# Mutating a minibinder against a DUF304 domain protein

The binder covers a surface of the DUF304 domain-containing protein from Hymenobacter sp. CRA2 that spans leucine-rich helices, strands bearing charged side chains, and a glycine- and leucine-rich loop. The binder itself has 65 residues and two helices. Structures and binding effects here may look convincing, but all are computed and none is measured.

Target sequence: MPSQRIDNPRSYRQHLLREVPLVLLGAGVCAWAAVQGYSGPAVGVAVLGLLALGLDRHTQSLTLTDEQVSLTYYQRLTRHQVTWPLAEVSVNELRKAGGLLGNQPLYELRISNPGLGRTLTLSTADGFREEQLLALHAELTGFDEEKEEPEPGADR

Starting binder: SILGFFFRFMAPVYFAYNYIVYLIYYLKNTDLSYEDAEDRAYDKADEAKDEIYDLEYEIYKLLNQ

In silico complex, binder last:
Amino acid sequence: MPSQRIDNPRSYRQHLLREVPLVLLGAGVCAWAAVQGYSGPAVGVAVLGLLALGLDRHTQSLTLTDEQVSLTYYQRLTRHQVTWPLAEVSVNELRKAGGLLGNQPLYELRISNPGLGRTLTLSTADGFREEQLLALHAELTGFDEEKEEPEPGADR
Amino acid sequence: SILGFFFRFMAPVYFAYNYIVYLIYYLKNTDLSYEDAEDRAYDKADEAKDEIYDLEYEIYKLLNQ
């Protein structure tokens, strides 16, 4: 059975540990602002920050079978899975430069389901390796057309 | 750099703000279930966050021209 699975080299624990310094810095700034008399804005930013932490998702794996694509992610310490029929999805890749933090160039693979208005994104910023995403892209796009049209230039 | 660190810190706050705005929009203006409205709001907030990172990149180019 020709199923494929890719796993994010970065675990959910590692993801959370990378966020701790930013959370501590944000909490410190909010506390300082509250002491300075800016309690309203400080509470607002803190509430939005807590909401962002509760909404944060870490994509852990994707499984591709002959008929379905399934993505597993973590949110709020809980494992979640999204499964879509392969016939309902389309895939796009995007390359862009990393941000001012000196990140490596980003490679993103976006898997959309237009009927549902949804998009799942896998990115090298999340920990995936570019070669994993390139191989996945090749599987998603190339398998549809391989049976019907051989490469004419290769057989002369 | 300090500018990149600022965007990294503020992007989640912008995400959360847009999530709330779009969630309220979908709950008021559509017949979507709460779960479907959350999923759509999440996708829209993620698109908005990407715009912040695009802005960061445009500023980076201007500073390094």
């Amino acid at each position: 059975m020709p199923s494929q699975r890719i796993d994010n080299p970065r675990s959910y624990r590692q993801h959370l540990l990378r966020e701790v310094p930013l959370v501590l810095l944000g909490a410190g700034v909010c506390a300082w602002a509250a002491v300075q008399g800016y309690s309203g804005p400080a509470v607002g930013v803190a509430v939005l920050g807590l909401l962002a932490l509760g909404l944060d998702r870490h994509t852990q794996s994707l499984t591709l079978t002959d008929e379905q694509v399934s993505l597993t992610y973590y949110q709020r310490l809980t494992r979640h899975q999204v499964t879509w029929p392969l016939a309902e999805v389309s895939v796009n890749e995007l390359r862009k430069a990393g941000g001012l933090l000196g990140n490596q160039p980003l490679y993103e693979l976006r898997i959309s389901n237009p009927g549902l208005g949804r998009t799942l994104t896998l990115s090298t910023a999340d920990g995936f390796r570019e070669e994993q995403l390139l191989a996945l892209h090749a599987e998603l796009t190339g398998f549809d057309e391989e049976k019907e049209e051989p490469e004419p230039g290769a057989d002369r | 750099s300090i500018l990149g660190f600022f965007f990294r810190f503020m992007a989640p706050v912008y995400f959360a703000y847009n999530y709330i705005v779009y969630l309220i929009y979908y709950l008021k203006n559509t017949d979507l279930s709460y779960e479907d409205a959350e999923d759509r709001a999440y996708d829209k907030a993620d698109e908005a966050k990407d715009e912040i990172y695009d802005l960061e990149y445009e500023i980076y180019k201007l500073l390094n021209q």

Each step mutates the baseline, the best design so far, and is compared with it. Mutated residues always belong to the binder.

## Step 1: leucine in place of Ser1

Predicted affinity decreases. Ser1, just ahead of the first helix, only grazes the target's Leu100 and Leu101. Leucine might seem a good match for them, but the variant cannot be placed reliably on the target, so the cause is unclear. The baseline stays.

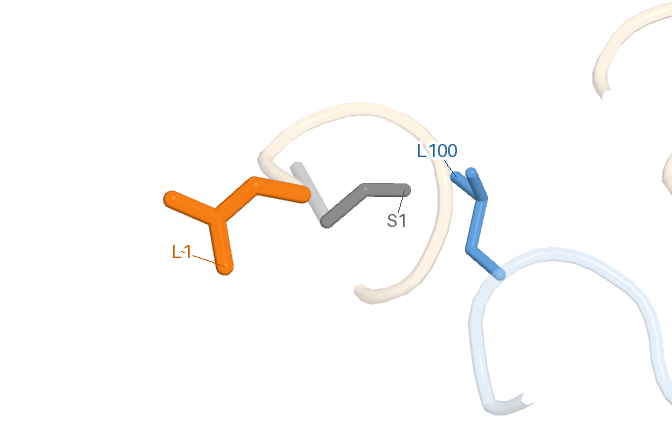
Leucine in place of Ser1 near target Leu100, with the old side chain gray, the new one orange and the target blue. Here and below, any dashes link polar atoms that lie close in one sampled model; some don't hold up in repeat predictions, and the text doesn't count them.

## Step 2: threonine in place of Phe5, tryptophan in place of Arg8

This pair decreases predicted affinity sharply and is dropped. In the first helix, Phe5 rests on target Leu101, and Arg8 on target Leu22 and Leu101. Threonine offers less nonpolar surface and tryptophan may crowd the site, but without a trustworthy pose neither can be singled out.

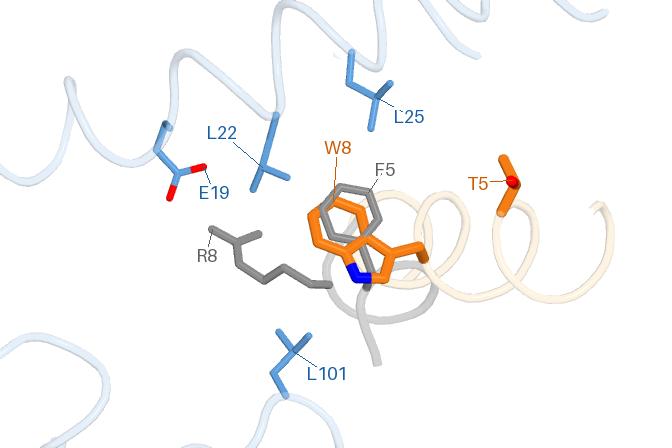
Threonine in place of Phe5 and tryptophan in place of Arg8, laid onto the earlier pose by target Glu19, Leu22, Leu25 and Leu101.

## Step 3: phenylalanine in place of Tyr42

Predicted affinity decreases, so tyrosine stays. Tyr42, in the second helix, lies against target Leu55 and Arg57. Only its hydroxyl is removed, which suggests that group suits this partly polar spot, though the variant's binding mode is too uncertain to show how.

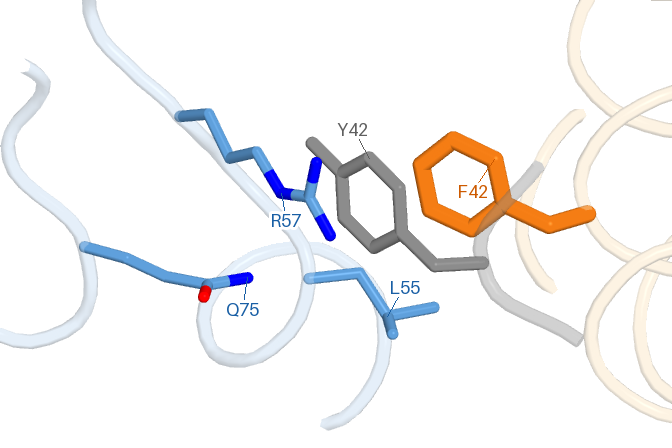
Phenylalanine in place of Tyr42, with target Leu55, Arg57 and Gln75.

## Step 4: tyrosine in place of Gly4, arginine in place of Asp54

Together these decrease predicted affinity, and neither is kept. Gly4, in the first helix, skims target Leu100 and Leu101, while Asp54, in the second, forms a salt bridge with target Lys96. Added bulk or reversed charge could be responsible; no dependable pose emerges.

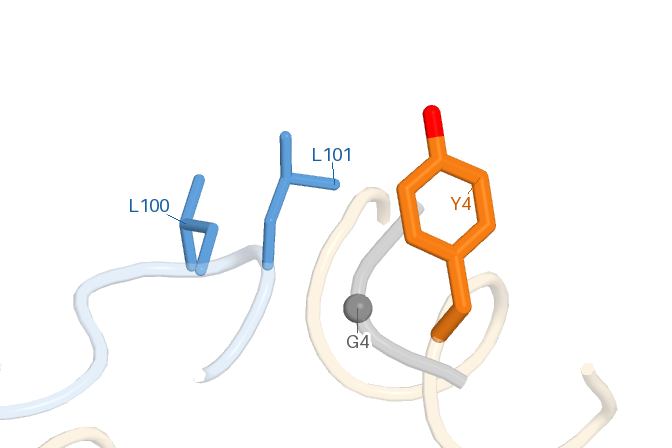
Tyrosine in place of Gly4, beside target Leu100 and Leu101.

## Step 5: lysine in place of Pro12

Predicted affinity increases greatly. Pro12, within the first helix, scarcely reaches target Ala52. Lysine forms a salt bridge with target Glu19 and lies along Leu22 and Val23, while the binder's Phe9 gains contact with target Val23 and Ala27. A long nonpolar stem with a charged tip seems to suit this edge of the hydrophobic patch, and removing proline may also steady the helix. This becomes the baseline.

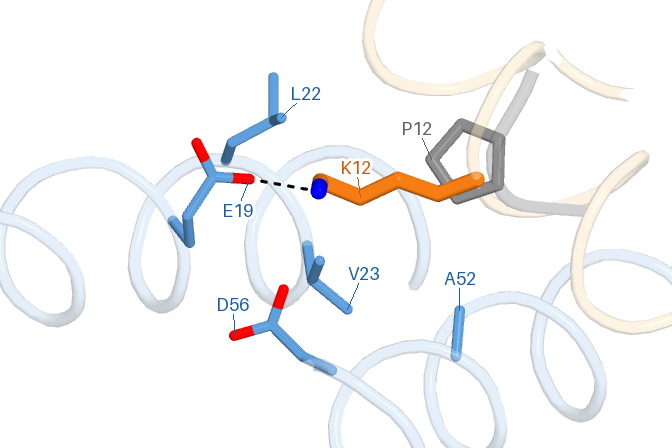
Lysine in place of Pro12, with target Glu19, Leu22, Val23 and Ala52.

## Step 6: serine in place of Asp50, valine in place of Ile59

With these second-helix mutations, predicted affinity increases. Asp50 pairs with target Arg110 but sits close to the like-charged Glu108. Serine hydrogen-bonds to both and to target Arg95, plausibly relieving the repulsion. Val59 rests on target Leu100, which Ile59 does not steadily reach, and the binder's Ser1, Leu3 and Phe7 also engage that leucine. The credit cannot be divided, and both mutations join the baseline.

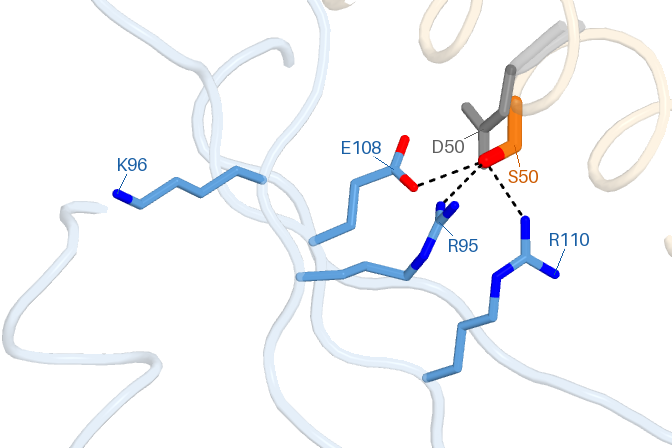
Serine in place of Asp50, with target Arg95, Glu108 and Arg110.

## Step 7: phenylalanine in place of Ser1, tyrosine in place of Phe15

A large decrease in predicted affinity follows, and the baseline stands. Phe1 gives up serine's hydrogen bond to the target's Leu100 backbone and only brushes Leu101. In the first helix, Tyr15 keeps the ring's contacts with target Leu55 and Asp56 and adds a hydrogen bond to the Leu55 backbone. The lost bond at position 1 is a possible cause, but is not tested alone.

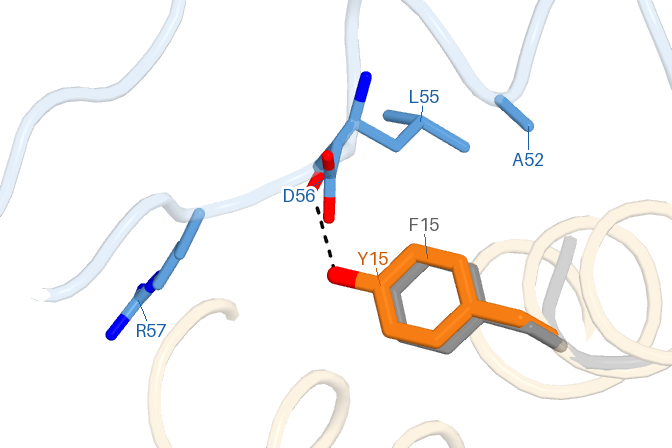
Tyrosine in place of Phe15, with target Ala52, Leu55, Asp56 and Arg57.

## Step 8: valine in place of Phe15

Predicted affinity decreases steeply, so phenylalanine stays. Its ring covers target Leu55 and Asp56, whereas valine, apparently too short, makes no lasting contact. The binder's Tyr17 also leaves target Leu48, and its Lys49 loses a salt bridge to target Asp56.

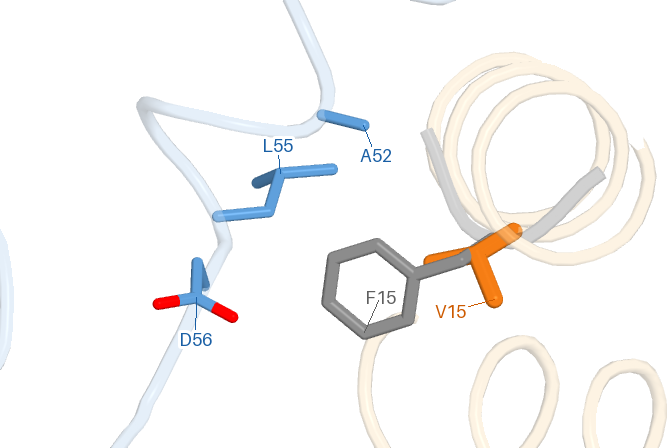
Valine in place of Phe15, with target Ala52, Leu55 and Asp56.

## Step 9: leucine in place of Phe7, tyrosine in place of Lys49

The pair decreases predicted affinity and is set aside. In the first helix, Leu7 meets target Leu101 instead of Leu100, which also loses the binder's Ser1 and Leu3. In the second, uncharged Tyr49 cannot replace lysine's salt bridge to target Asp56. Either loss could matter.

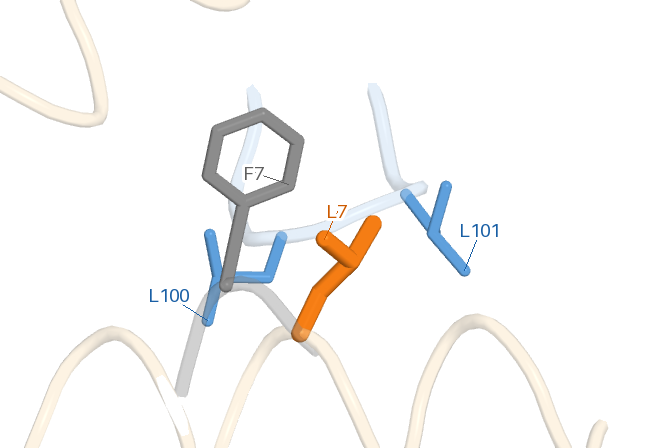
Leucine in place of Phe7, beside target Leu100 and Leu101.

## Step 10: glutamate in place of Asp46, phenylalanine in place of Tyr57

Predicted affinity is essentially unchanged, as is the baseline. Both positions are in the second helix. Glu46 loses aspartate's hydrogen bond to target Thr121, while Phe57 covers target Lys96, Ala97, Gly98 and Pro105 just as tyrosine does. The hydroxyl at position 57 appears dispensable.

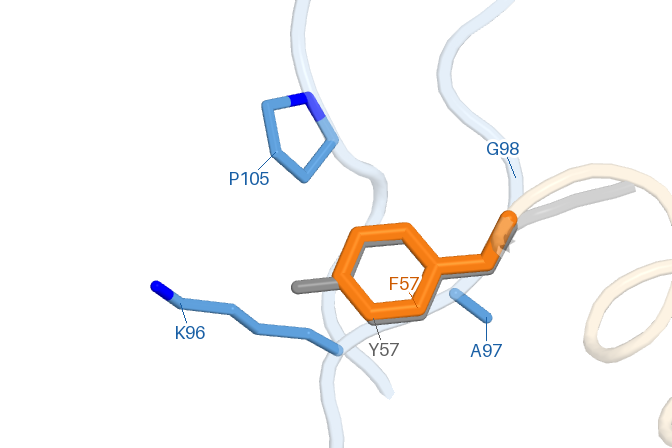
Phenylalanine in place of Tyr57, with target Lys96, Ala97, Gly98 and Pro105.

## Step 11: leucine in place of Glu38, histidine in place of Tyr57

Here predicted affinity decreases markedly, and both are discarded. Leu38, in the second helix, forfeits glutamate's salt bridge to target Arg76. His57 retains only target Gly98 from tyrosine's footprint. Its smaller, more polar ring probably covers the site less well, though the two effects are not separated.

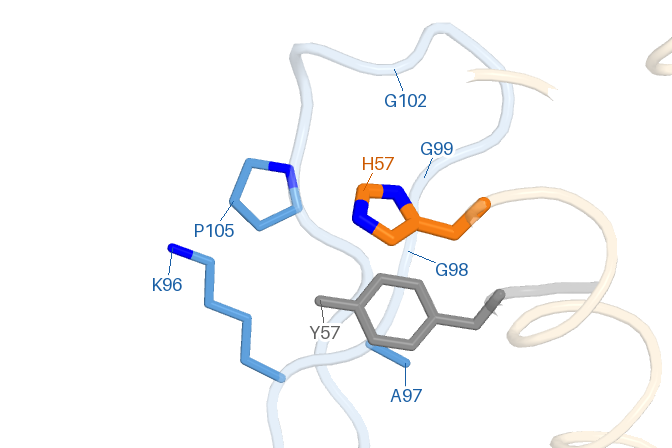
Histidine in place of Tyr57, with target Lys96, Ala97, Gly98 and Pro105.

## Step 12: phenylalanine in place of Lys12

Predicted affinity decreases by a wide margin, and lysine is retained. The ring lies on target Leu48 and Ala52, abandoning the Glu19 salt bridge and the contacts with Leu22 and Val23. The binder's Phe5 also leaves target Leu22, Leu25 and Gly26. Simply replacing the original proline therefore seems insufficient: lysine's charge and reach probably matter.

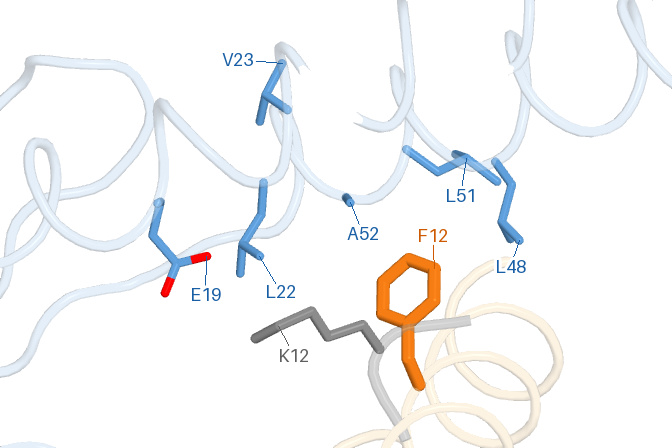
Phenylalanine in place of Lys12, with target Glu19, Leu22, Val23, Leu48 and Ala52.

## Step 13: tyrosine in place of Glu47

Predicted affinity holds about level. Glu47, in the second helix, hardly meets target Arg110, whereas tyrosine lies against it. Aromatic rings often pair well with arginine, but this contact brings no evident gain and is not adopted.

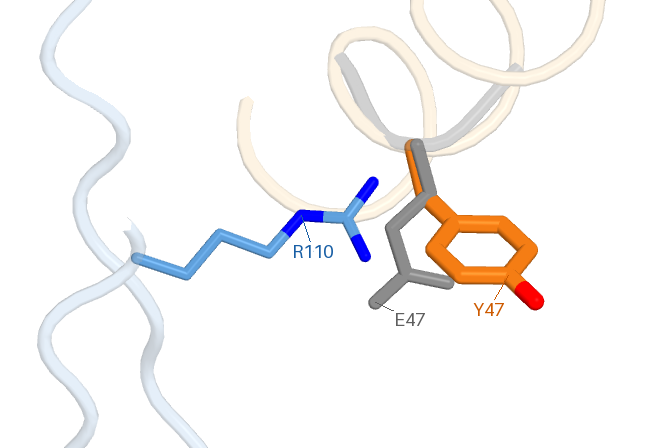
Tyrosine in place of Glu47, next to target Arg110.

## Step 14: glutamate in place of Asp46, valine in place of Leu63

There is little change in predicted affinity, and the baseline remains. Glu46 trades the hydrogen bond to target Thr121 for a place near the like-charged Asp56. Near the second helix's end, Val63 loses leucine's faint contact with target Leu100. A new hydrogen bond from the binder's Asn64 to target Asn103 may compensate.

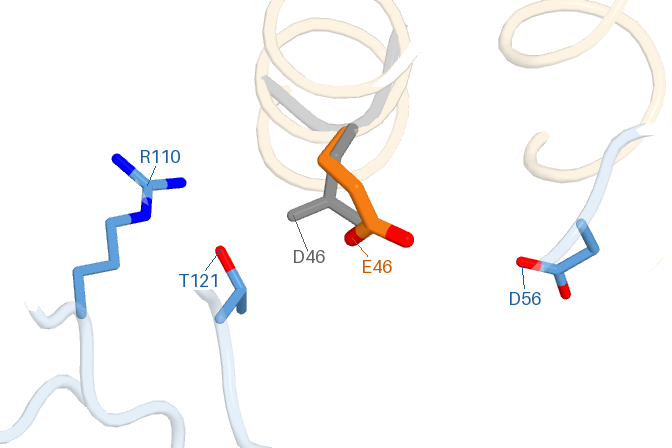
Glutamate in place of Asp46, with target Asp56, Arg110 and Thr121.

## Step 15: valine in place of Ser1, arginine in place of Glu56

These mutations strongly decrease predicted affinity and are not kept. Val1 touches target Leu100 but loses serine's hydrogen bond to its backbone. Glu56, in the second helix, lies on target Gly98 and Leu100 and hydrogen-bonds to the backbone of Gly99 and Leu100; arginine bonds only to Gly99. Both changes plausibly loosen the hold on this loop.

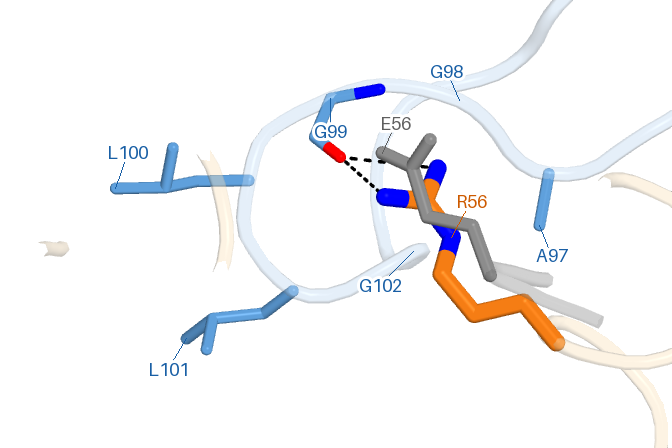
Arginine in place of Glu56, with target Gly98, Gly99 and Leu100.

## Step 16: aspartate in place of Glu38, glutamine in place of Tyr42

The decrease in predicted affinity is large, and the baseline is kept. Asp38 preserves the salt bridge to target Arg76 and adds a hydrogen bond to Gln75. Gln42 leaves target Asp56 and Arg57 for Gln75 and the Leu55 backbone, and the binder's Asp39 loses its bridge to target Arg57. With step 3, this hints that position 42 needs both ring and hydroxyl, although Asp38 may contribute.

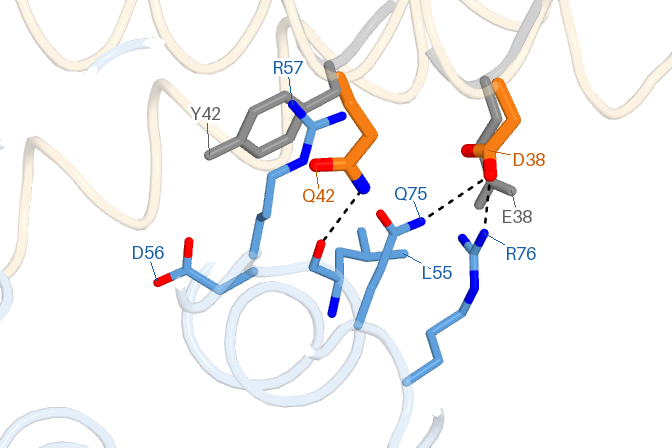
Aspartate in place of Glu38 and glutamine in place of Tyr42, with target Leu55, Asp56, Arg57, Gln75 and Arg76.

## The resulting design

The best design comes from step 6 and carries Lys12, Ser50 and Val59. Its predicted affinity is far above the starting binder's, and its interface is modelled with confidence.

Final binder: SILGFFFRFMAKVYFAYNYIVYLIYYLKNTDLSYEDAEDRAYDKADEAKSEIYDLEYEVYKLLNQ

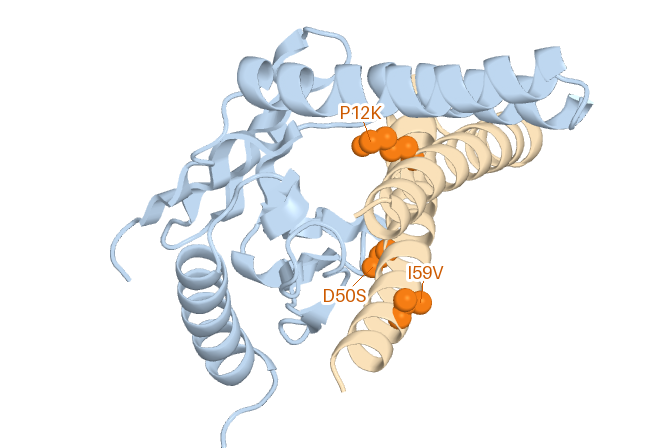
The final complex, with the target pale blue, the binder pale orange and the mutated side chains as orange spheres.

## What this target wants

On the target's helices, the predictions favor nonpolar binder side chains, including Phe5, Phe9 and Phe15, with lysine at position 12 reaching target Glu19. Phenylalanine at 12 and valine at 15 are the clearest things to avoid.

Across the charged surface, they favor acidic binder residues at 38, 39 and 43 facing target arginines, tyrosine at 42, and lysine at 49 facing target Asp56. Small, neutral serine appears to suit position 50, amid the target's mixed charges.

Around the target's Leu100 loop, they favor the binder's Leu3, Phe7 and Val59 for packing, Ser1 and Glu56 for backbone hydrogen bonds, and tyrosine or phenylalanine at 57. Every variant with a hydrophobic residue at position 1 has lower predicted affinity. Many of these preferences rest on paired mutations or modelled contacts alone, and the support is firmest at positions 12, 15 and 42.